The target was a DUF2513 domain-containing protein from Burkholderiales.

Target sequence: MKRDWDTIRSVLEEIEGLGEQQFQGAQYSYGQDTPPDETERVRHLLLLRDAGFIQGVRFDSLGGPGIASPELTWEGHELLDIIRSKTVWTKVKSMAKDKGLELSLDAVKALGKVALDQVIGGIA

Starting nanobody (VHH), numbered sequentially rather than by an antibody scheme: QVQLVESGGGLVQAGGTLKLSCAASGSTSNLYAMAWYRQAPGKQRELVASIRKYGLIKYADSVKGRFTISKDNAENTLYLRMNSLKPEDTAVYYCKAIQFLGEEFYGYWGQGTQVTVSS

Predicted complex (target, then binder):
Amino acid sequence: MKRDWDTIRSVLEEIEGLGEQQFQGAQYSYGQDTPPDETERVRHLLLLRDAGFIQGVRFDSLGGPGIASPELTWEGHELLDIIRSKTVWTKVKSMAKDKGLELSLDAVKALGKVALDQVIGGIA
Amino acid sequence: QVQLVESGGGLVQAGGTLKLSCAASGSTSNLYAMAWYRQAPGKQRELVASIRKYGLIKYADSVKGRFTISKDNAENTLYLRMNSLKPEDTAVYYCKAIQFLGEEFYGYWGQGTQVTVSS
């Protein structure tokens, strides 16, 4: 699976939308007949769940893994705020470049907290 | 647009309690964070306490255990309950709000309220 920050943002936005609509009972899964682009989205969703940005009940079906009732965690909401703010996201990328770090979920989580605090604290 | 009006400052003896209020009006549905800052004479403005969207709260080390920040979302009002006040807490206290709108952050300040703690 290839990590894609546009896909991560899109997935987080979709899950945020479920909470705003108070929709419950959503299920996401893939199997042998699932189109590759949909499979990649569900794999990103499961990655974000395993990393602590999305919570929900993981299940296994005959065709593959899935998640039920996904919701953003506190960390997931903060991650989405970081990546969709041009100012904060640019600062995270600059900090990662200066430190020689790849933009992993762990790196973005750590640098994002610092970048967000600096941007918020510096706004006149 | 967000407007902020602070109240609740005044003169109090050391060891006393004050409760500051900051009423927010305007486009308050998009508030990301609110905070209290203070500025003593001859010093730079410093963060006292902040509360973020989803409940993350931070305090300056100098006020931990004595001050409590809270927000009433129904009234769009930020509070700072200050207990065990010391002369070192004497300052103008400012409310700040951070709005996240159009994928950018915007900041707004109140006019400030004076807190004076006598010995």
């Amino acid at each position: 699976m290839k990590r894609d920050w546009d896909t991560i943002r899109s997935v987080l936005e979709e899950i945020e939308g479920l909470g705003e609509q108070q929709f419950q009972g959503a299920q996401y899964s893939y199997g042998q007949d699932t189109p590759p682009d949909e499979t990649e989205r569900v794999r990103h969703l499961l990655l974000l769940r395993d990393a602590g940005f999305i919570q929900g009940v993981r299940f296994d079906s005959l065709g593959g893994p899935g998640i039920a009732s996904p919701e953003l965690t506190w960390e997931g909401h903060e991650l989405l705020d970081i990546i969709r703010s041009k100012t904060v996201w640019t600062k995270v990328k600059s900090m990662a470049k200066d430190k020689g770090l790849e933009l992993s979920l762990d790196a973005v989580k750590a640098l994002g907290k610092v970048a967000l605090d600096q941007v918020i604290g510096g706004i006149a | 647009q967000v407007q902020l009006v602070e109240s609740g400052g005044g003169l109090v003896q050391a060891g006393g309690t004050l409760k500051l209020s900051c009423a927010a009006s305007g486009s308050t549905s998009n508030l990301y964070a609110m905070a209290w800052y203070r500025q003593a004479p001859g010093k730079q403005r410093e963060l006292v306490a902040s509360i973020r969207k989803y409940g993350l709260i931070k305090y300056a080390d100098s006020v931990k255990g004595r001050f409590t920040i809270s927000k009433d979302n129904a009234e769009n009002t930020l509070y700072l309950r200050m207990n065990s006040l010391k002369p070192e807490d004497t300052a103008v206290y400012y409310c700040k709000a951070i709005q996240f709108l159009g994928e950018e952050f915007y900041g707004y300040w109140g006019q400030g309220t004076q807190v004076t703690v006598s010995s």

All structures and binding outcomes described here were computed, and none was measured.

The first step changed binder Phe100 to Trp, in CDR3, and was predicted to impair binding. Phe100 had rested against target Arg84 and Ser85, where a helix gave way to a loop. With tryptophan, the nanobody could not be placed on the target with confidence. The larger ring may have fitted this site poorly, although there were no reliable new contacts to confirm that.

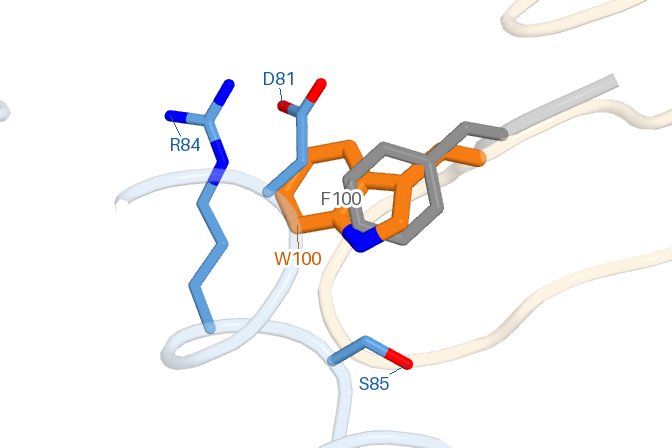
Binder Phe100 to Trp beside target Asp81, Arg84 and Ser85, with the old side chain in gray, the new one in orange and target residues in blue. Here and below, any dashes link polar atoms that lie close in one sampled model; the discussion ignores those that don't recur across predictions.

Phe100 to Leu scored below the working design, which was still the starting nanobody. Leucine kept the position hydrophobic, yet the binding geometry again became uncertain. Since both a larger aromatic and a smaller aliphatic residue fell short, target Arg84 and Ser85 seemed to suit the particular size and flat face of a phenyl ring.

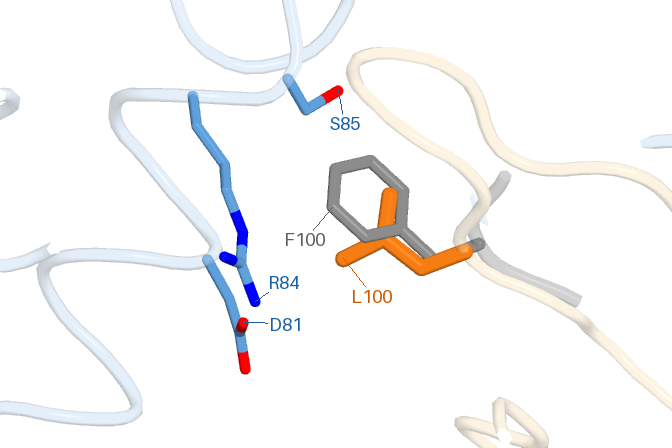
Binder Phe100 to Leu, shown with target Asp81, Arg84 and Ser85.

The next step combined Leu56 to Ile, in CDR2, with Phe100 to Ile, and came out behind in the prediction. Leu56 had only grazed target Glu78, whereas Phe100 had packed on Arg84 and Ser85. No dependable arrangement of the complex emerged. Loss of the ring was the likelier cause, given the earlier steps, but the two substitutions were not separated.

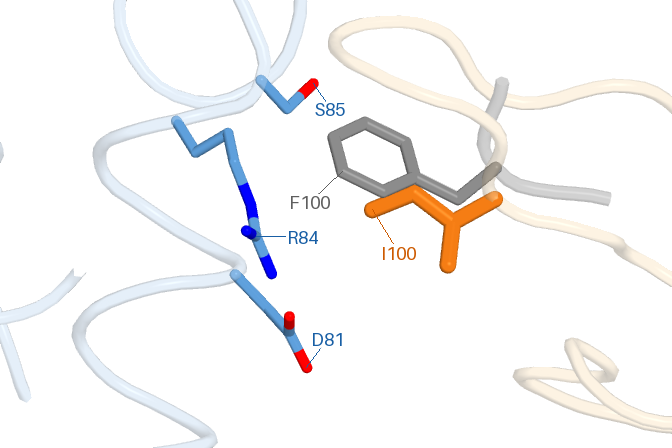
Binder Phe100 to Ile near target Asp81, Arg84 and Ser85.

Pairing Phe100 to Leu with Gly107 to Tyr, both in CDR3, gave a design that was inferior by the score. Gly107 had made marginal contact with target Ile123, and a tyrosine could in principle have offered that residue more surface. The nanobody's placement was unresolved, however, as it had been with Leu100 alone, so there was no sign that the added ring made up for the lost one.

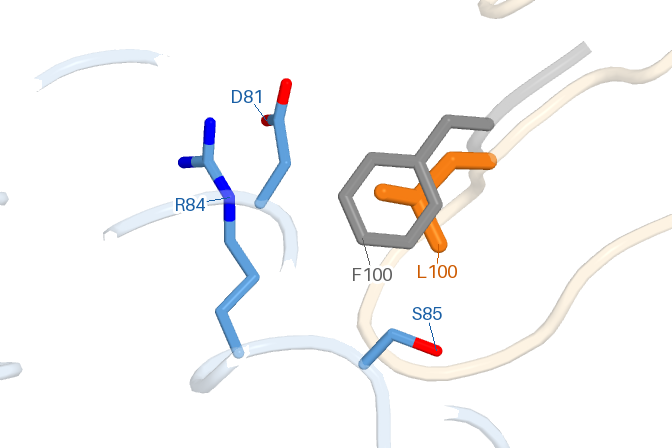
The binder's Phe100 to Leu substitution with target Asp81, Arg84 and Ser85.

In CDR1, Tyr32 to Leu was predicted to impair binding. The tyrosine had lain against both Asp81 and Ile120 of the target, and the leucine variant yielded no trustworthy model of the complex. A shorter, branched side chain was perhaps unable to span these two helical residues as the ring had.

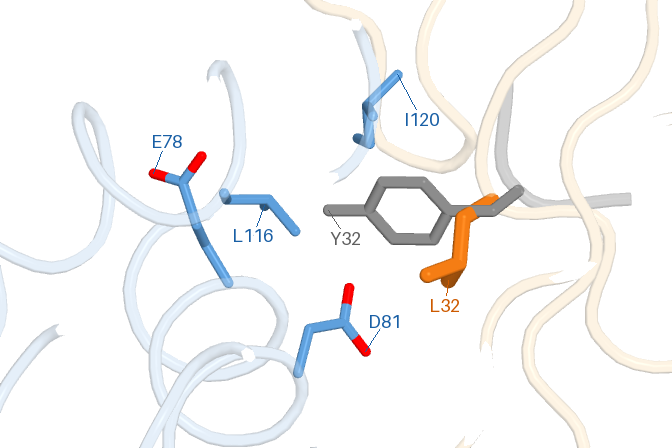
Binder Tyr32 to Leu among target Glu78, Asp81, Leu116 and Ile120.

Arg52 to Tyr, made together with Phe100 to Leu, scored below the working design. From CDR2, Arg52 had formed salt bridges with target Glu78 and Asp117 and had packed against Leu116. Tyrosine could not supply that positive charge, and the variant's binding mode was uncertain. Because Leu100 was already unfavorable alone, the cost of replacing the arginine remained unknown.

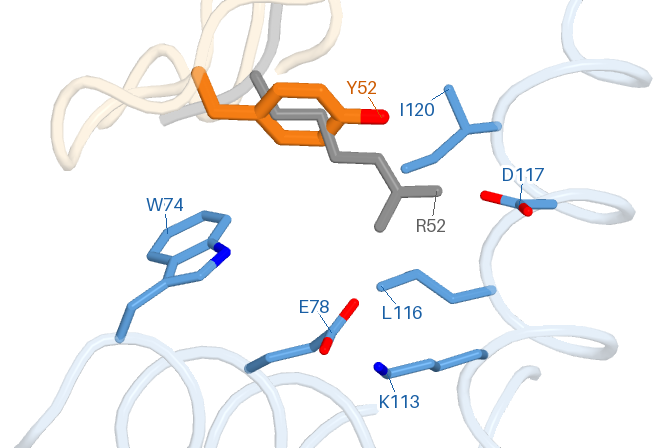
Binder Arg52 to Tyr with target Trp74, Glu78, Lys113, Leu116, Asp117 and Ile120.

Tyr106 to Leu, in CDR3, left the prediction essentially unchanged. The tyrosine had merely brushed target Ile123, and the leucine made no lasting contact, while binder Arg52 gained packing against target Ile120. Position 106 appeared peripheral to the interface, and the substitution was not kept.

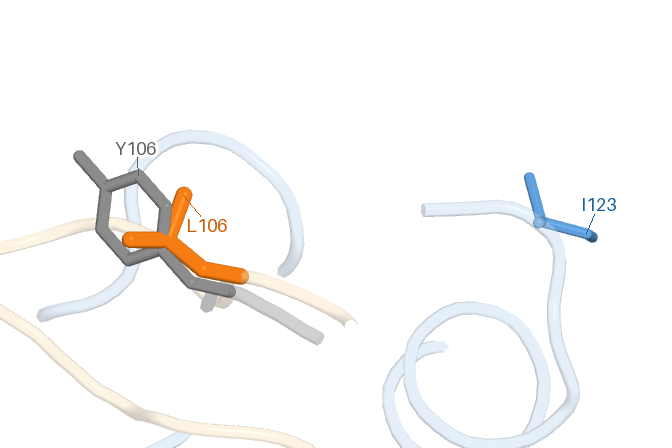
Binder Tyr106 to Leu next to target Ile123.

Glu104 to Asp, also in CDR3, came out ahead in the prediction. The glutamate had hydrogen-bonded to target Thr87. The aspartate bonded to Ser85 and to both the side chain and backbone of Thr87, and it packed against Thr87 as well. Shortening the side chain by a methylene group probably set the same carboxylate at a better distance from these hydrogen-bond donors. A salt bridge between binder Glu103 and target Arg9 was lost, apparently at an acceptable cost. Asp104 entered the working design.

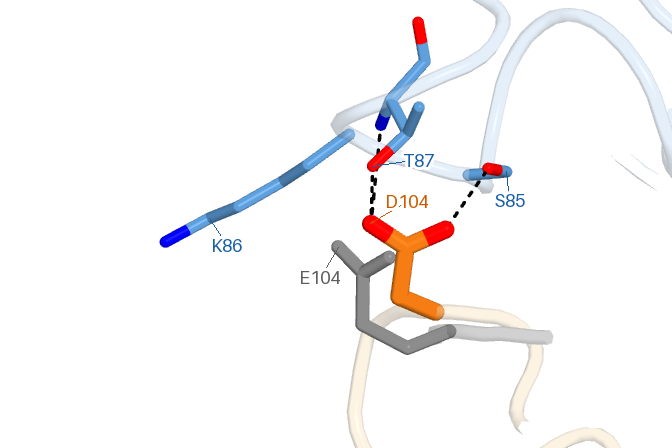
Binder Glu104 to Asp alongside target Ser85, Lys86 and Thr87.

On that background, Tyr54 to Glu in CDR2 scored about level with the working design. Tyr54 had packed on target Trp74 and His77 and hydrogen-bonded to His77. The glutamate gave up these contacts and sat near the like charge of target Asp81. The contacts did not explain why this carried no clear penalty. Tyr54 was retained.

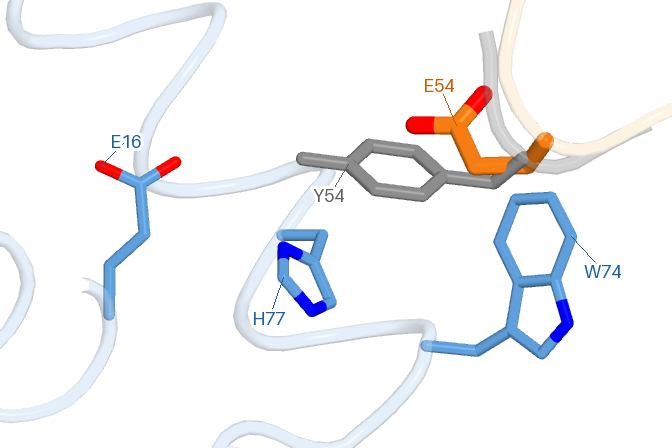
Binder Tyr54 to Glu with target Glu16, Trp74 and His77.

Tyr32 to Phe made no appreciable difference to predicted binding and was not adopted. Removing the hydroxyl eliminated a hydrogen bond that Tyr32 made to target Asp81 in the working design, but the ring still lay against Asp81 and Ile120. Taken with the leucine result, this suggested that the ring mattered more than its hydroxyl.

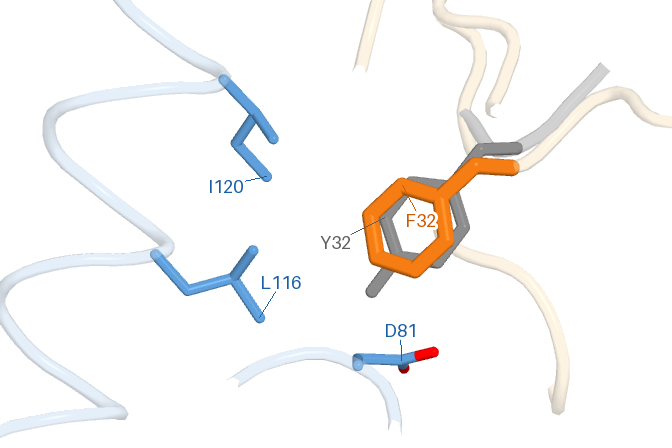
Binder Tyr32 to Phe beside target Asp81, Leu116 and Ile120.

The following step joined Tyr54 to Glu with Lys96 to Leu, at the base of CDR3, and was predicted to improve binding. Lys96 had hydrogen-bonded to the target backbone at Ile120, Gly121 and Ile123. Leu96 instead packed against target Ala124, which also gained a contact with binder framework residue Tyr37. Glu54 kept the packing on target Trp74 but lost the contacts with His77. Elsewhere, binder Lys53 formed a salt bridge with target Asp81, and the hydrogen bond from binder Tyr32 to Asp81 disappeared.

Since Glu54 alone had been neutral, the gain pointed to Leu96, either by itself or in concert with Glu54. A small hydrophobic cluster around Ala124 may have been worth more than hydrogen bonds from a lysine, whose charge is costly to remove from water. Both substitutions were carried forward.

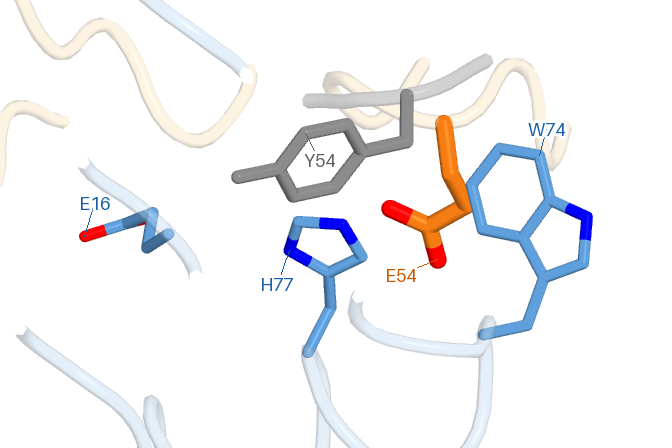
The binder's Tyr54 to Glu substitution near target Glu16, Trp74 and His77.

Tyr32 to Phe was then tried on the updated working design, and the two were about equal by the score. The phenylalanine preserved the packing on target Asp81 and Ile120 and added Leu116, while binder Lys58 picked up a salt bridge with target Asp117. The extra contacts brought no clear predicted benefit, and the hydroxyl again seemed dispensable. Tyr32 stayed.

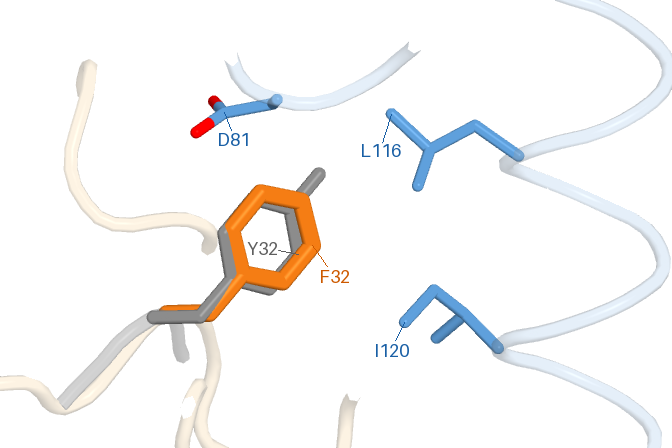
Binder Tyr32 to Phe, drawn with target Asp81, Leu116 and Ile120.

Glu54 to Leu combined with Phe105 to Asn scored far below the working design. Glu54 had leaned on target Trp74, and Phe105, in CDR3, had packed against Ser85 and the hydrophobic group of Val88, Leu116 and Ile120. The variant had no reliably predicted position on the target. A small polar amide would be a poor replacement for a phenyl ring on such a surface, making Asn105 the more plausible cause, though neither substitution was tested alone.

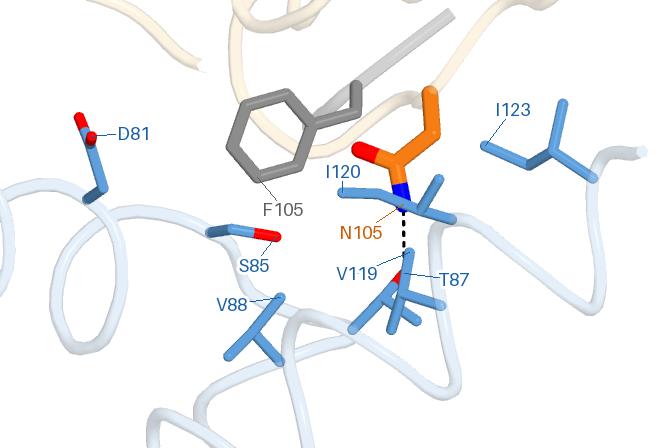
Binder Phe105 to Asn amid target Asp81, Ser85, Thr87, Val88, Val119, Ile120 and Ile123.

Leu31 to Ile, in CDR1, was superior by the score and joined the working design. Neither side chain touched the target consistently, so direct contacts did not account for the gain. Binder Phe105 acquired packing against target Asp81, which might have reflected a small, indirect adjustment in how the loops were seated.

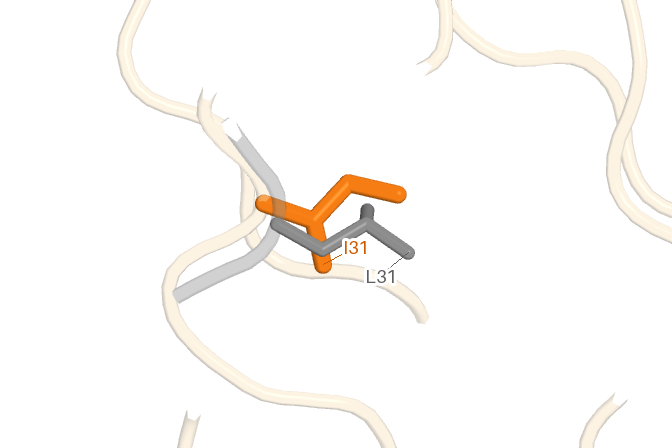
Binder Leu31 to Ile, with no target residue close enough to be drawn.

Tyr32 to Met came out far behind in the prediction and was discarded. Where the tyrosine had packed on target Asp81 and Ile120, the methionine made only glancing contact with Glu16, Asp81 and Arg84. CDR2 contacts also shifted: binder Arg52 replaced Lys53 as the salt-bridge partner of Asp81, and binder Glu54 and Leu56 gained packing on target His77 and Trp74, respectively. These gains evidently did not compensate, and a flexible chain seemed unable to stand in for the ring.

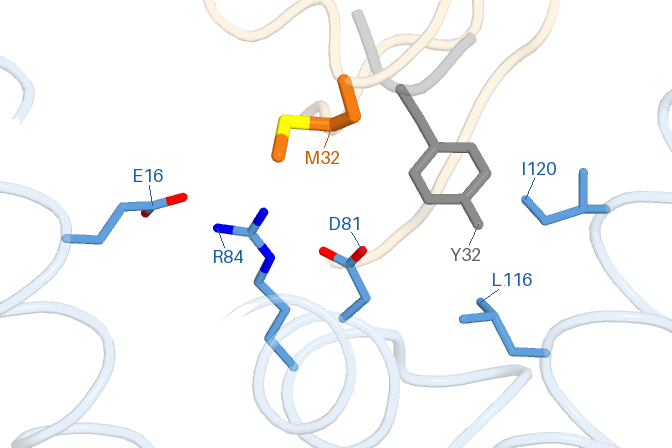
Binder Tyr32 to Met with target Glu16, Asp81, Arg84, Leu116 and Ile120.

The best design overall therefore carried Leu31 to Ile, Tyr54 to Glu, Lys96 to Leu and Glu104 to Asp. It scored far above the starting nanobody, and its interface was predicted with moderate confidence.

Final sequence: QVQLVESGGGLVQAGGTLKLSCAASGSTSNIYAMAWYRQAPGKQRELVASIRKEGLIKYADSVKGRFTISKDNAENTLYLRMNSLKPEDTAVYYCLAIQFLGEDFYGYWGQGTQVTVSS

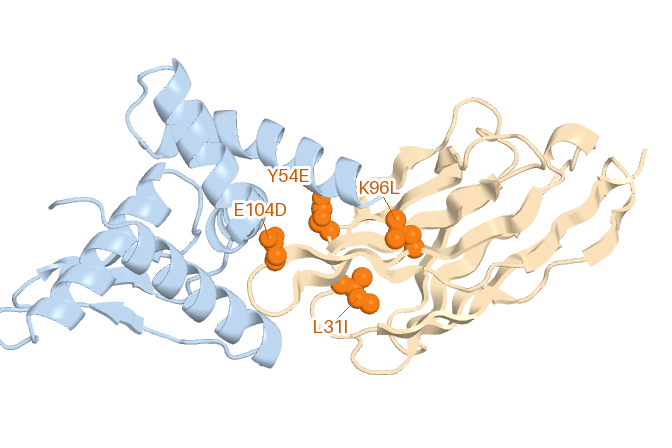
The whole final complex, with the target in pale blue, the binder in pale orange and the side chains that differ from the start as orange spheres.

For this target, the predictions favored an interface carried mainly by CDR3 and by an aromatic ring in CDR1. Binder Phe100 covered target Arg84 and Ser85, Phe105 and Ile98 shared the hydrophobic surface of target Val88, Leu116, Ile120 and Ile123, and either tyrosine or phenylalanine at position 32 spanned target Asp81 and Ile120. At position 104, a short acidic side chain suited target Ser85 and Thr87. Leucine was preferred to lysine at position 96, at least alongside Glu54, and joined framework Tyr37 and Trp109 around target Ala124. In CDR2, Lys53 paired with target Asp81 despite lying near Arg84, and position 54 tolerated tyrosine or glutamate. Isoleucine was favored at position 31 without a steady contact of its own.

The predictions argued against leucine or methionine at position 32 and against tryptophan or leucine at position 100. Isoleucine at 100 and a small polar residue at 105 also looked best avoided, although that evidence came only from paired substitutions.